The target is a (+)-neomenthol dehydrogenase-like protein from Rhynchospora.

Target sequence: MMEAFLPLLQLSNAGRIVNVSSTRGQLQDLREKLRKELEDIDNLTVERIDQLTNSFPKHVRDNMVEKDGWPPRFDAYRASKVLMNAYTRIIAKRYPGVTINCVNPGYVRTDFNSNTGALTVSEGAEGPAMVALAQGGPTGQFYDQTRLSTF

Starting minibinder sequence: LRKLLRALRLLNEESSDDPDSTLVIVRRSDPAAFKRAIEDAIASGAEIITVVPLPGGRLRVRAIR

Predicted structure:
């Protein structure tokens, strides 16, 4: 972490960060060893998350994602969401003055998916908007649309 | 992950000089404008959204790709 930012971040406690995530980043589909490692927030480190992030592209190229405990054919999008969710939990724990959460907006119709989603942009914005404005709400959590859920 | 560290750094920035982000200031008294800012962020594929309260009942909304 950049130590020069830490004091400034604590002073801006009113700021809220929403990571636009996905249910594809939830832990339930991971193999037990990796799943338990990522569930164990008290022992999870940024260094370990960085290691997994840096190794994943190489393992996809070599068809070796299982080497680090990912399921077969786990793609980069899902891995990025798993790791973003994990990093959110670490940041929330280490910097209690920062409010940071993950929100699955749902499968939203956007130009990026050729407008094939089940939800309009207006519907998809409800969760992120609620979480971004919630005063006194939790930090380090995962919301499935507007409902508090689990990683 | 570098995007999340950048979002933390940008919480206190007042300008939109980052090419991978957009910034909109809305009034807290205008929930439709706030909702529209979030809708635009989602539609644009933003991965991170930050909201910082500002003096005068304003909100700074930043979408980061």

Every structure and binding outcome here is predicted from a modeled interface rather than measured.

What happens when the starting binder receives p.Ile48Phe in its second strand?

Prediction: The design ranks higher and becomes the parent for the next step. Binder Ile48 only grazes target residues Ile17 through Val20, whereas Phe48 packs against target Asn19 and Met84. The larger ring probably reaches a surface that isoleucine cannot cover. In the binder's first helix, Leu4 trades target Ile100 for Thr88 and Ile91, and Ala7 picks up target Ile17.

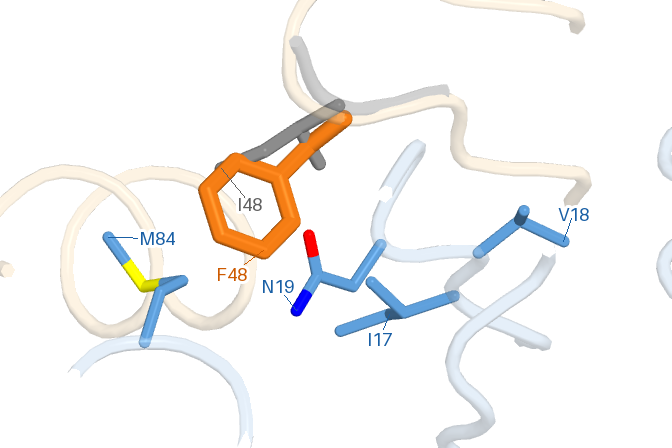
The binder's p.Ile48Phe is shown with the old side chain in gray, the new one in orange, and target Ile17, Val18, Asn19 and Met84 in blue. Here and below, any dashes link polar atoms that lie close in one sampled model; a bond that most other predictions lack is treated as absent in the text.

How does the binder fare with p.Gly45Met in a loop and p.Val51Trp in the second strand?

Prediction: It underperforms in silico, so the parent stays. Met45 reaches target Thr110 and Phe112, where glycine only brushes Phe112. Trp51 keeps the backbone hydrogen bond to target Arg16, packs against target Arg16, Val18 and Ala132, and hydrogen bonds to the Ala132 backbone. Yet binder Lys35, Ile38 and Ile42 each lose a packing partner, suggesting that the added bulk unsettles the second helix.

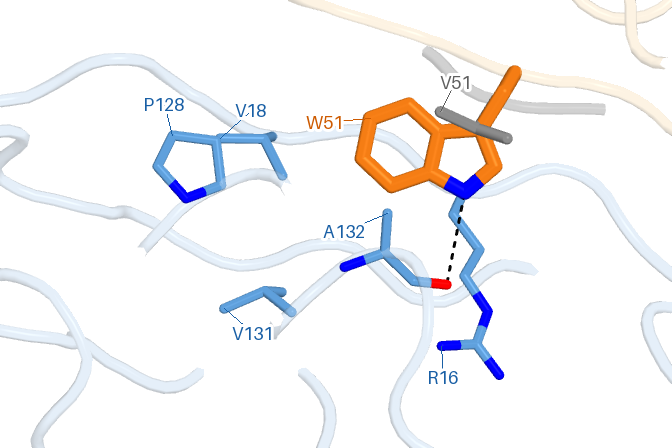
Binder p.Val51Trp appears with target Arg16, Val18, Pro128, Val131 and Ala132.

What follows from p.Ile38Leu in the binder's second helix and p.Thr50Gln in its second strand?

Prediction: The pair is predicted to weaken binding and is dropped. Leu38 retains target Pro128 and Ala129 but loses Ala125, which binder Ile42 picks up. Gln50 gives up threonine's packing against target Ile17. Both original residues branch close to the backbone, a shape that may fit these surfaces better, though either change could be responsible.

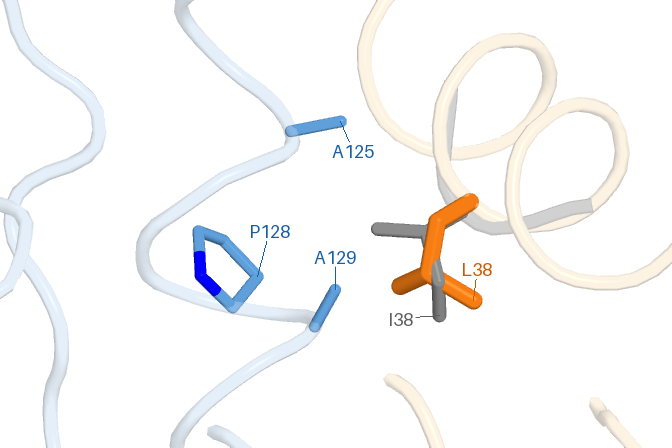
Binder p.Ile38Leu is drawn beside target Ala125, Pro128 and Ala129.

What does p.Ser44Arg do at the end of the binder's second helix?

Prediction: The design ranks about level with the parent, which is retained. Serine and arginine alike merely skim target Phe112, so the long, charged side chain appears to find no partner. Binder Leu4 loses target Thr88 at no evident cost.

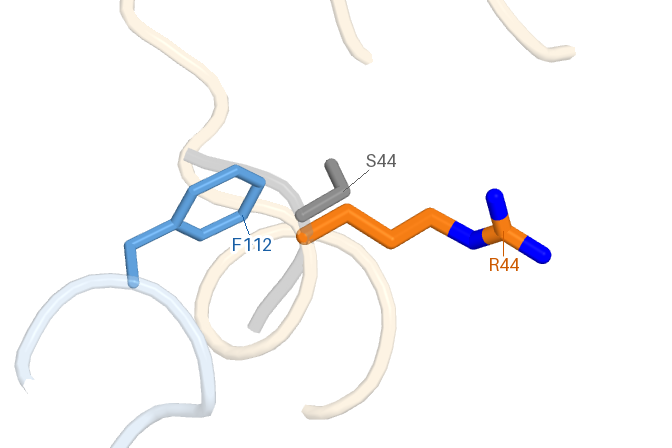
Binder p.Ser44Arg is shown near target Phe112.

What about p.Leu1Met at the binder's N terminus together with p.Leu10Asp in its first helix?

Prediction: This design outperforms the parent in silico by a wide margin, and both changes carry forward. Binder Leu1 packs against target Met84 and Tyr87, while its replacement keeps only Tyr87. Binder Leu4 shifts from target Thr88 and Ile91 to Met84, and binder Leu11 gains target Gly15. Position 10 has no lasting target contact before or after. Flexible methionine might let the helix settle, or aspartate might suit an exposed site, but the contacts do not explain so large a gain, and neither change is tested alone.

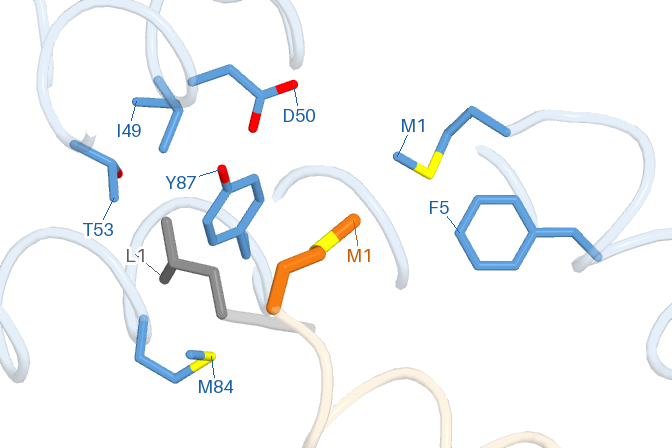
Binder p.Leu1Met is shown with target residues including Phe5, Ile49, Thr53, Met84 and Tyr87.

Where does the binder land with p.Leu8Ala in the first helix and p.Ala46Tyr in a loop?

Prediction: It ranks lower, and neither change is kept. Binder Leu8 lies against target Phe5, Leu8 and Ile17, of which alanine reaches only Leu8. Binder Tyr46, like the alanine it replaces, hardly meets target Val20. Less hydrophobic bulk at position 8 is a plausible cause, but so is a large ring in the loop.

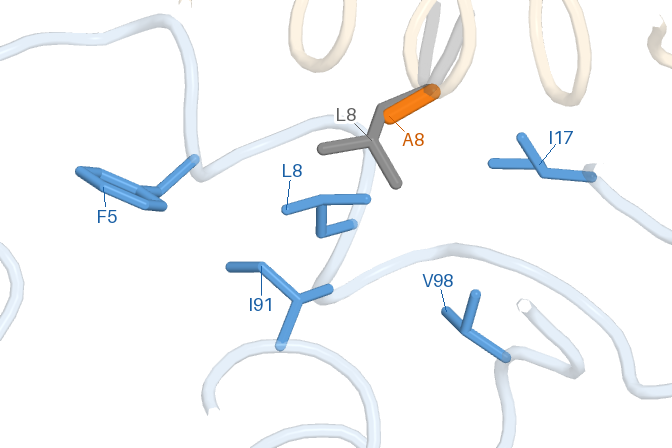
Binder p.Leu8Ala appears among target Phe5, Leu8, Ile17, Ile91 and Val98.

What is the effect of p.Ala63Ser in the binder's third strand?

Prediction: The ranking holds about steady, and the parent remains. Neither residue keeps a contact with the target, so the added hydroxyl probably lies too far from the interface to matter.

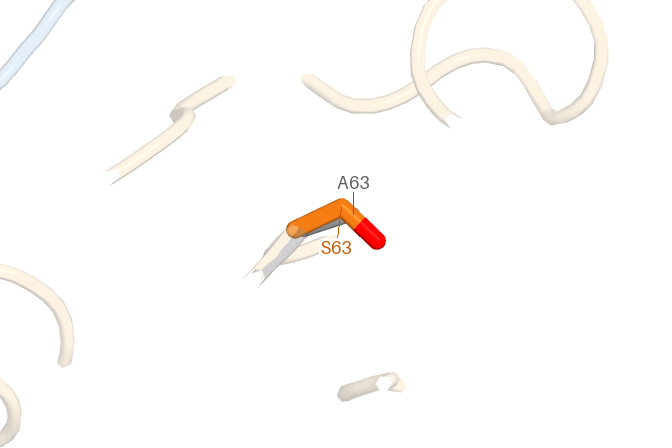
Binder p.Ala63Ser is shown with no target residue close enough to draw.

How does the design respond to p.Phe34Val in the binder's second helix and p.Leu59Phe in its third strand?

Prediction: It performs much like the parent in silico and is not adopted. Val34 keeps target Leu133 but loses Ala129, while Phe59 rests against Leu133, which leucine only grazes. Binder Val51 also gains target Leu133, and binder Lys35 loses its hydrogen bond to the backbone of target Ser122. Adding one ring may offset removing the other.

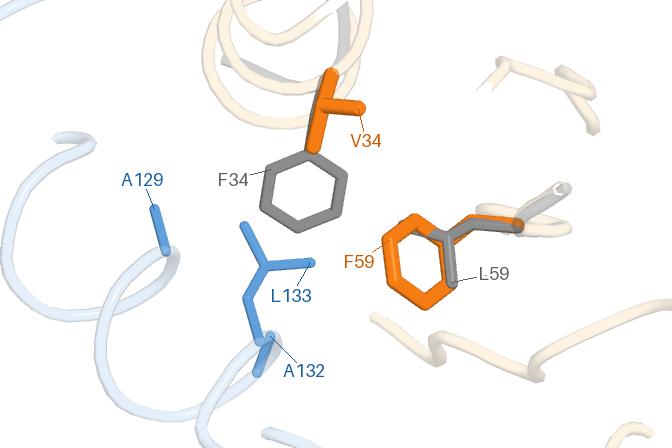
Binder p.Phe34Val and p.Leu59Phe appear with target Ala129, Ala132 and Leu133.

How do p.Arg6Gln and p.Leu8Ile, both in the binder's first helix, affect the design?

Prediction: Modeled binding is essentially unchanged, and the parent stands. Neither residue at position 6 holds a target contact. Ile8 loses leucine's packing with target Phe5, Leu8 and Ile17, only brushing the last. Those particular contacts may therefore matter less than having a sizable hydrophobic residue here.

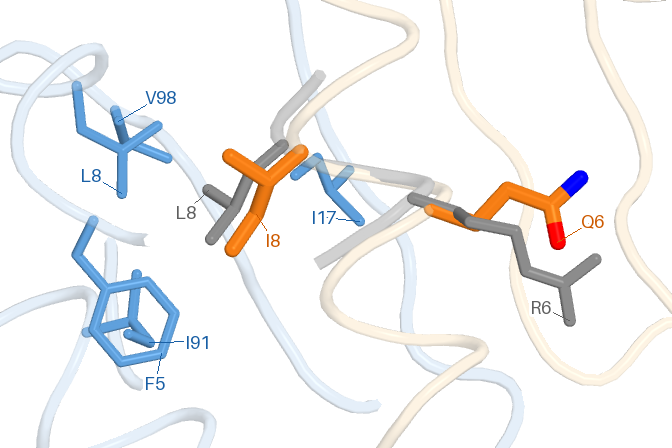
Binder p.Leu8Ile and p.Arg6Gln are drawn with target Phe5, Leu8, Ile17, Ile91 and Val98.

What comes of p.Ala7Leu in the binder's first helix and p.Ala43Lys in its second?

Prediction: The changes are predicted to weaken binding, so both are discarded. Leu7 still meets target Ile17 and Lys43 still meets target Val121, so neither gains a partner. Binder Leu8 loses target Ile17 and binder Leu11 loses target Gly15, although binder Leu4 and Arg65 gain target Ile91 and Phe112, respectively. Leu7 may crowd its neighbors, or lysine may suit the nonpolar valine poorly.

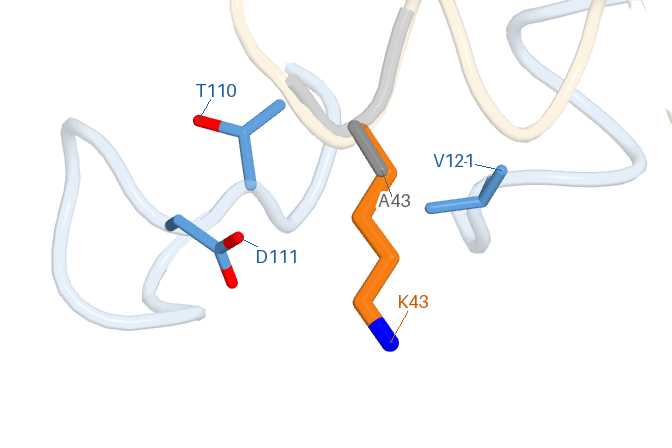
Binder p.Ala43Lys is shown beside target Thr110, Asp111 and Val121.

What if the binder combines p.Leu8Ile in the first helix with p.Ser44Arg in the second?

Prediction: The combination ranks alongside the parent and is set aside. Here Ile8 keeps target Phe5, Leu8 and Ile17 and adds target Leu9, while position 44 has no persistent partner as serine or arginine. Isoleucine seems to serve this hydrophobic patch about as well as leucine.

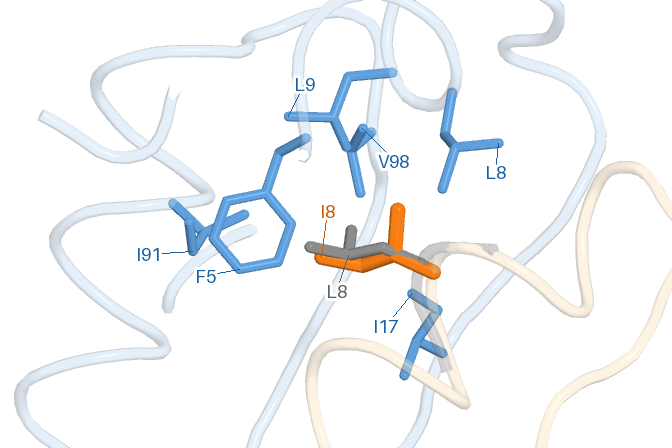
Binder p.Leu8Ile appears with target Phe5, Leu8, Leu9, Ile17, Ile91 and Val98.

What does the binder's p.Leu8Ile do on its own?

Prediction: It makes no appreciable difference in silico, so leucine stays. Ile8 now touches target Leu9 in place of target Phe5, Leu8 and Ile17. Its partners vary between models while the ranking holds, which suggests a patch that accepts several packing arrangements.

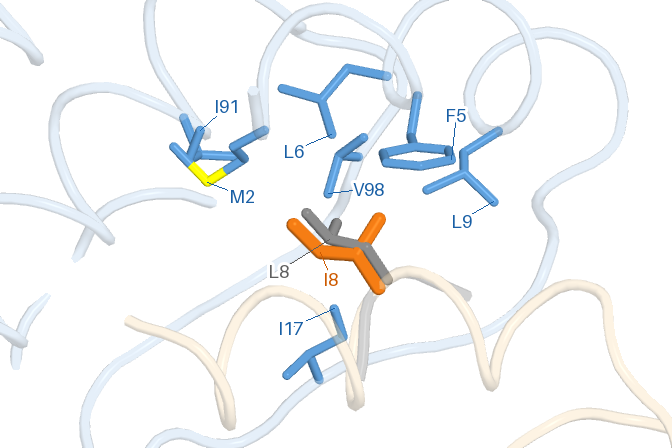
Binder p.Leu8Ile is drawn among target residues including Phe5, Leu6, Leu9 and Ile17.

How does the binder do with p.Leu11Met in the first helix and p.Ile49Tyr in the second strand?

Prediction: It ranks lower than the parent, which is kept. Met11 retains target Gly15 and Ile17 and exchanges target Leu11 for Val98. Tyr49 preserves the backbone hydrogen bond to target Val18 and the contact with Val20, adds packing with target Val18, Pro128 and Ala132, and hydrogen bonds to the Pro128 backbone. Among the shifts elsewhere, binder Leu4, Ala7 and Ile42 lose target Met84, Ile17 and Val20, respectively. The ring may win its contacts at its neighbors' expense, though methionine could also be the cause.

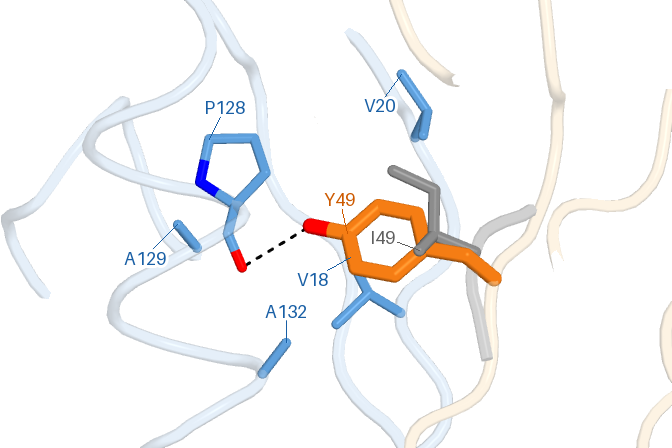
Binder p.Ile49Tyr is shown with target Val18, Val20, Pro128, Ala129 and Ala132.

What results from p.Ile25Arg in the binder's first strand and p.Pro31Thr in its second helix?

Prediction: Computed binding stays about the same, and neither change carries forward. Neither position engages the target steadily, before or after. Binder Arg28 gains a hydrogen bond to the backbone of target Leu133 and meets target Gln135, and binder Phe34 adds target Ala132, all without evident benefit.

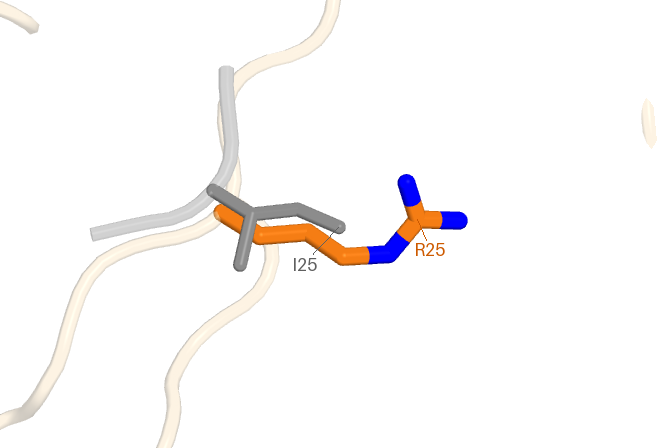
Binder p.Ile25Arg appears with no target residue near enough to draw.

Where does p.Val61Ile, in the binder's third strand, leave the design?

Prediction: It roughly ties with the parent, so valine remains. Neither side chain makes a lasting target contact, and the binder presumably accommodates the extra carbon without disturbing the interface.

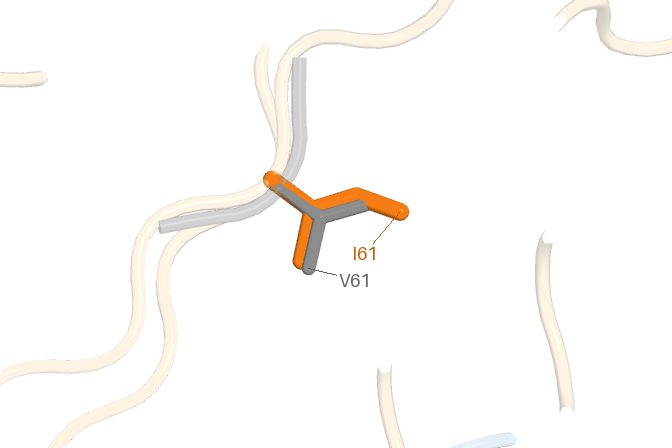
Binder p.Val61Ile is shown with no target residue within drawing range.

What happens when p.Leu8Ile in the binder's first helix joins p.Ala63Ser in its third strand?

Prediction: The pair is about neutral in silico, as each change is alone, and the parent stays. Ile8 keeps target Ile17 and trades target Phe5 and Leu8 for Leu9, while Ser63 finds no steady partner. One hydrophobic arrangement again appears to substitute for another.

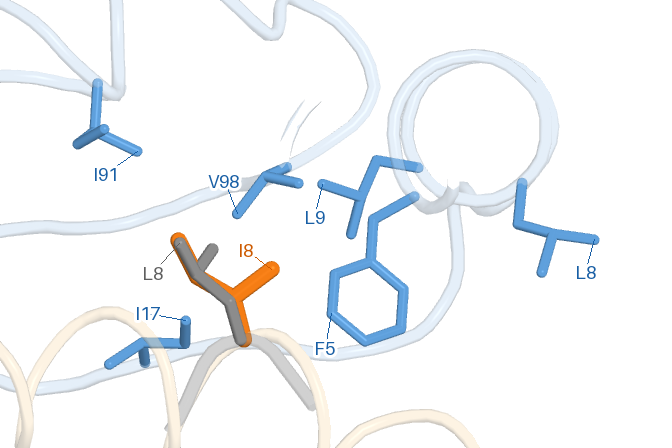
Binder p.Leu8Ile is drawn with target Phe5, Leu8, Leu9, Ile17, Ile91 and Val98.

What follows from p.Leu4Met in the binder's first helix and p.Glu39Asp in its second?

Prediction: The design ranks about even with the parent and does not replace it. Met4 keeps target Tyr87 and exchanges target Met84 for Thr88 and Ile100. The shorter Asp39 still touches target Ser122 but loses the hydrogen bond to it, along with target Val121 and Ala125. The changes may offset each other, or glutamate's contacts may be dispensable.

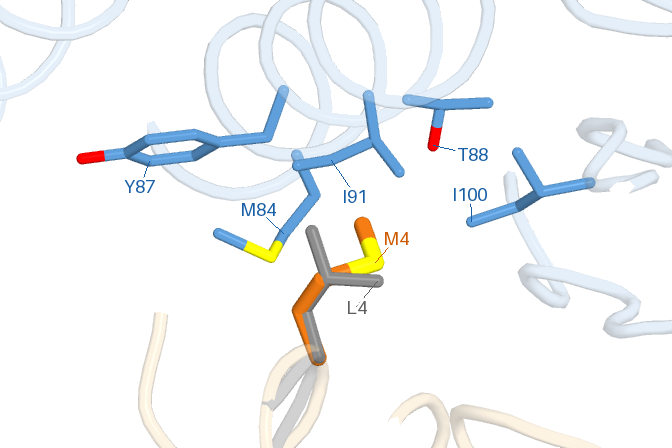
Binder p.Leu4Met appears with target Met84, Tyr87, Thr88, Ile91 and Ile100.

The best design overall carries p.Leu1Met, p.Leu10Asp and p.Ile48Phe. It ranks far higher than the starting binder, and its interface is predicted with confidence.

Final minibinder sequence: MRKLLRALRDLNEESSDDPDSTLVIVRRSDPAAFKRAIEDAIASGAEFITVVPLPGGRLRVRAIR

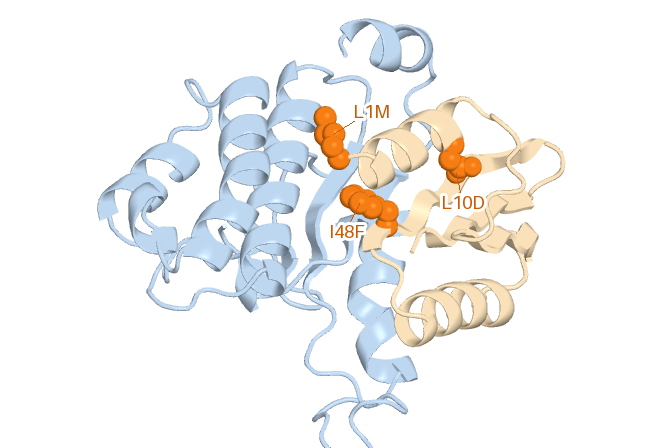
The whole final complex shows the target in pale blue and the binder in pale orange, with side chains that differ from the start as orange spheres.

What, then, does this target want from a binder? The predictions favor a paired strand supported by two helices. Binder Glu47, Ile49 and Val51 form backbone hydrogen bonds with target Val20, Val18 and Arg16, respectively. On that strand, the models prefer an aromatic Phe48 against target Asn19 and Met84, the only gain traced to a single change, and compact, branched side chains at positions 49 to 51.

In the binder's first helix, they favor sizable hydrophobic residues at positions 4, 8 and 11, covering target Met84, Tyr87, Phe5 and Ile17, with leucine or isoleucine serving at position 8. Binder Met1 and Asp10 are best kept together. In the second helix, nonpolar Phe34, Ile38 and Ile42 cover target Ala125, Pro128, Ala129 and Leu133, while binder Lys35 and Glu39 hydrogen bond to target Ser122, though designs altered at positions 34 and 39 hold their rank.

The predictions argue against large rings at binder positions 46, 49 and 51, bigger residues at 7, 43 and 45, alanine at 8, methionine at 11, and losing the branch near the backbone at 38 and 50. Each caution comes from a paired change, so none is established alone. Extra contacts do not reliably raise the ranking, and the models appear to favor side chains that fit while leaving their neighbors well packed.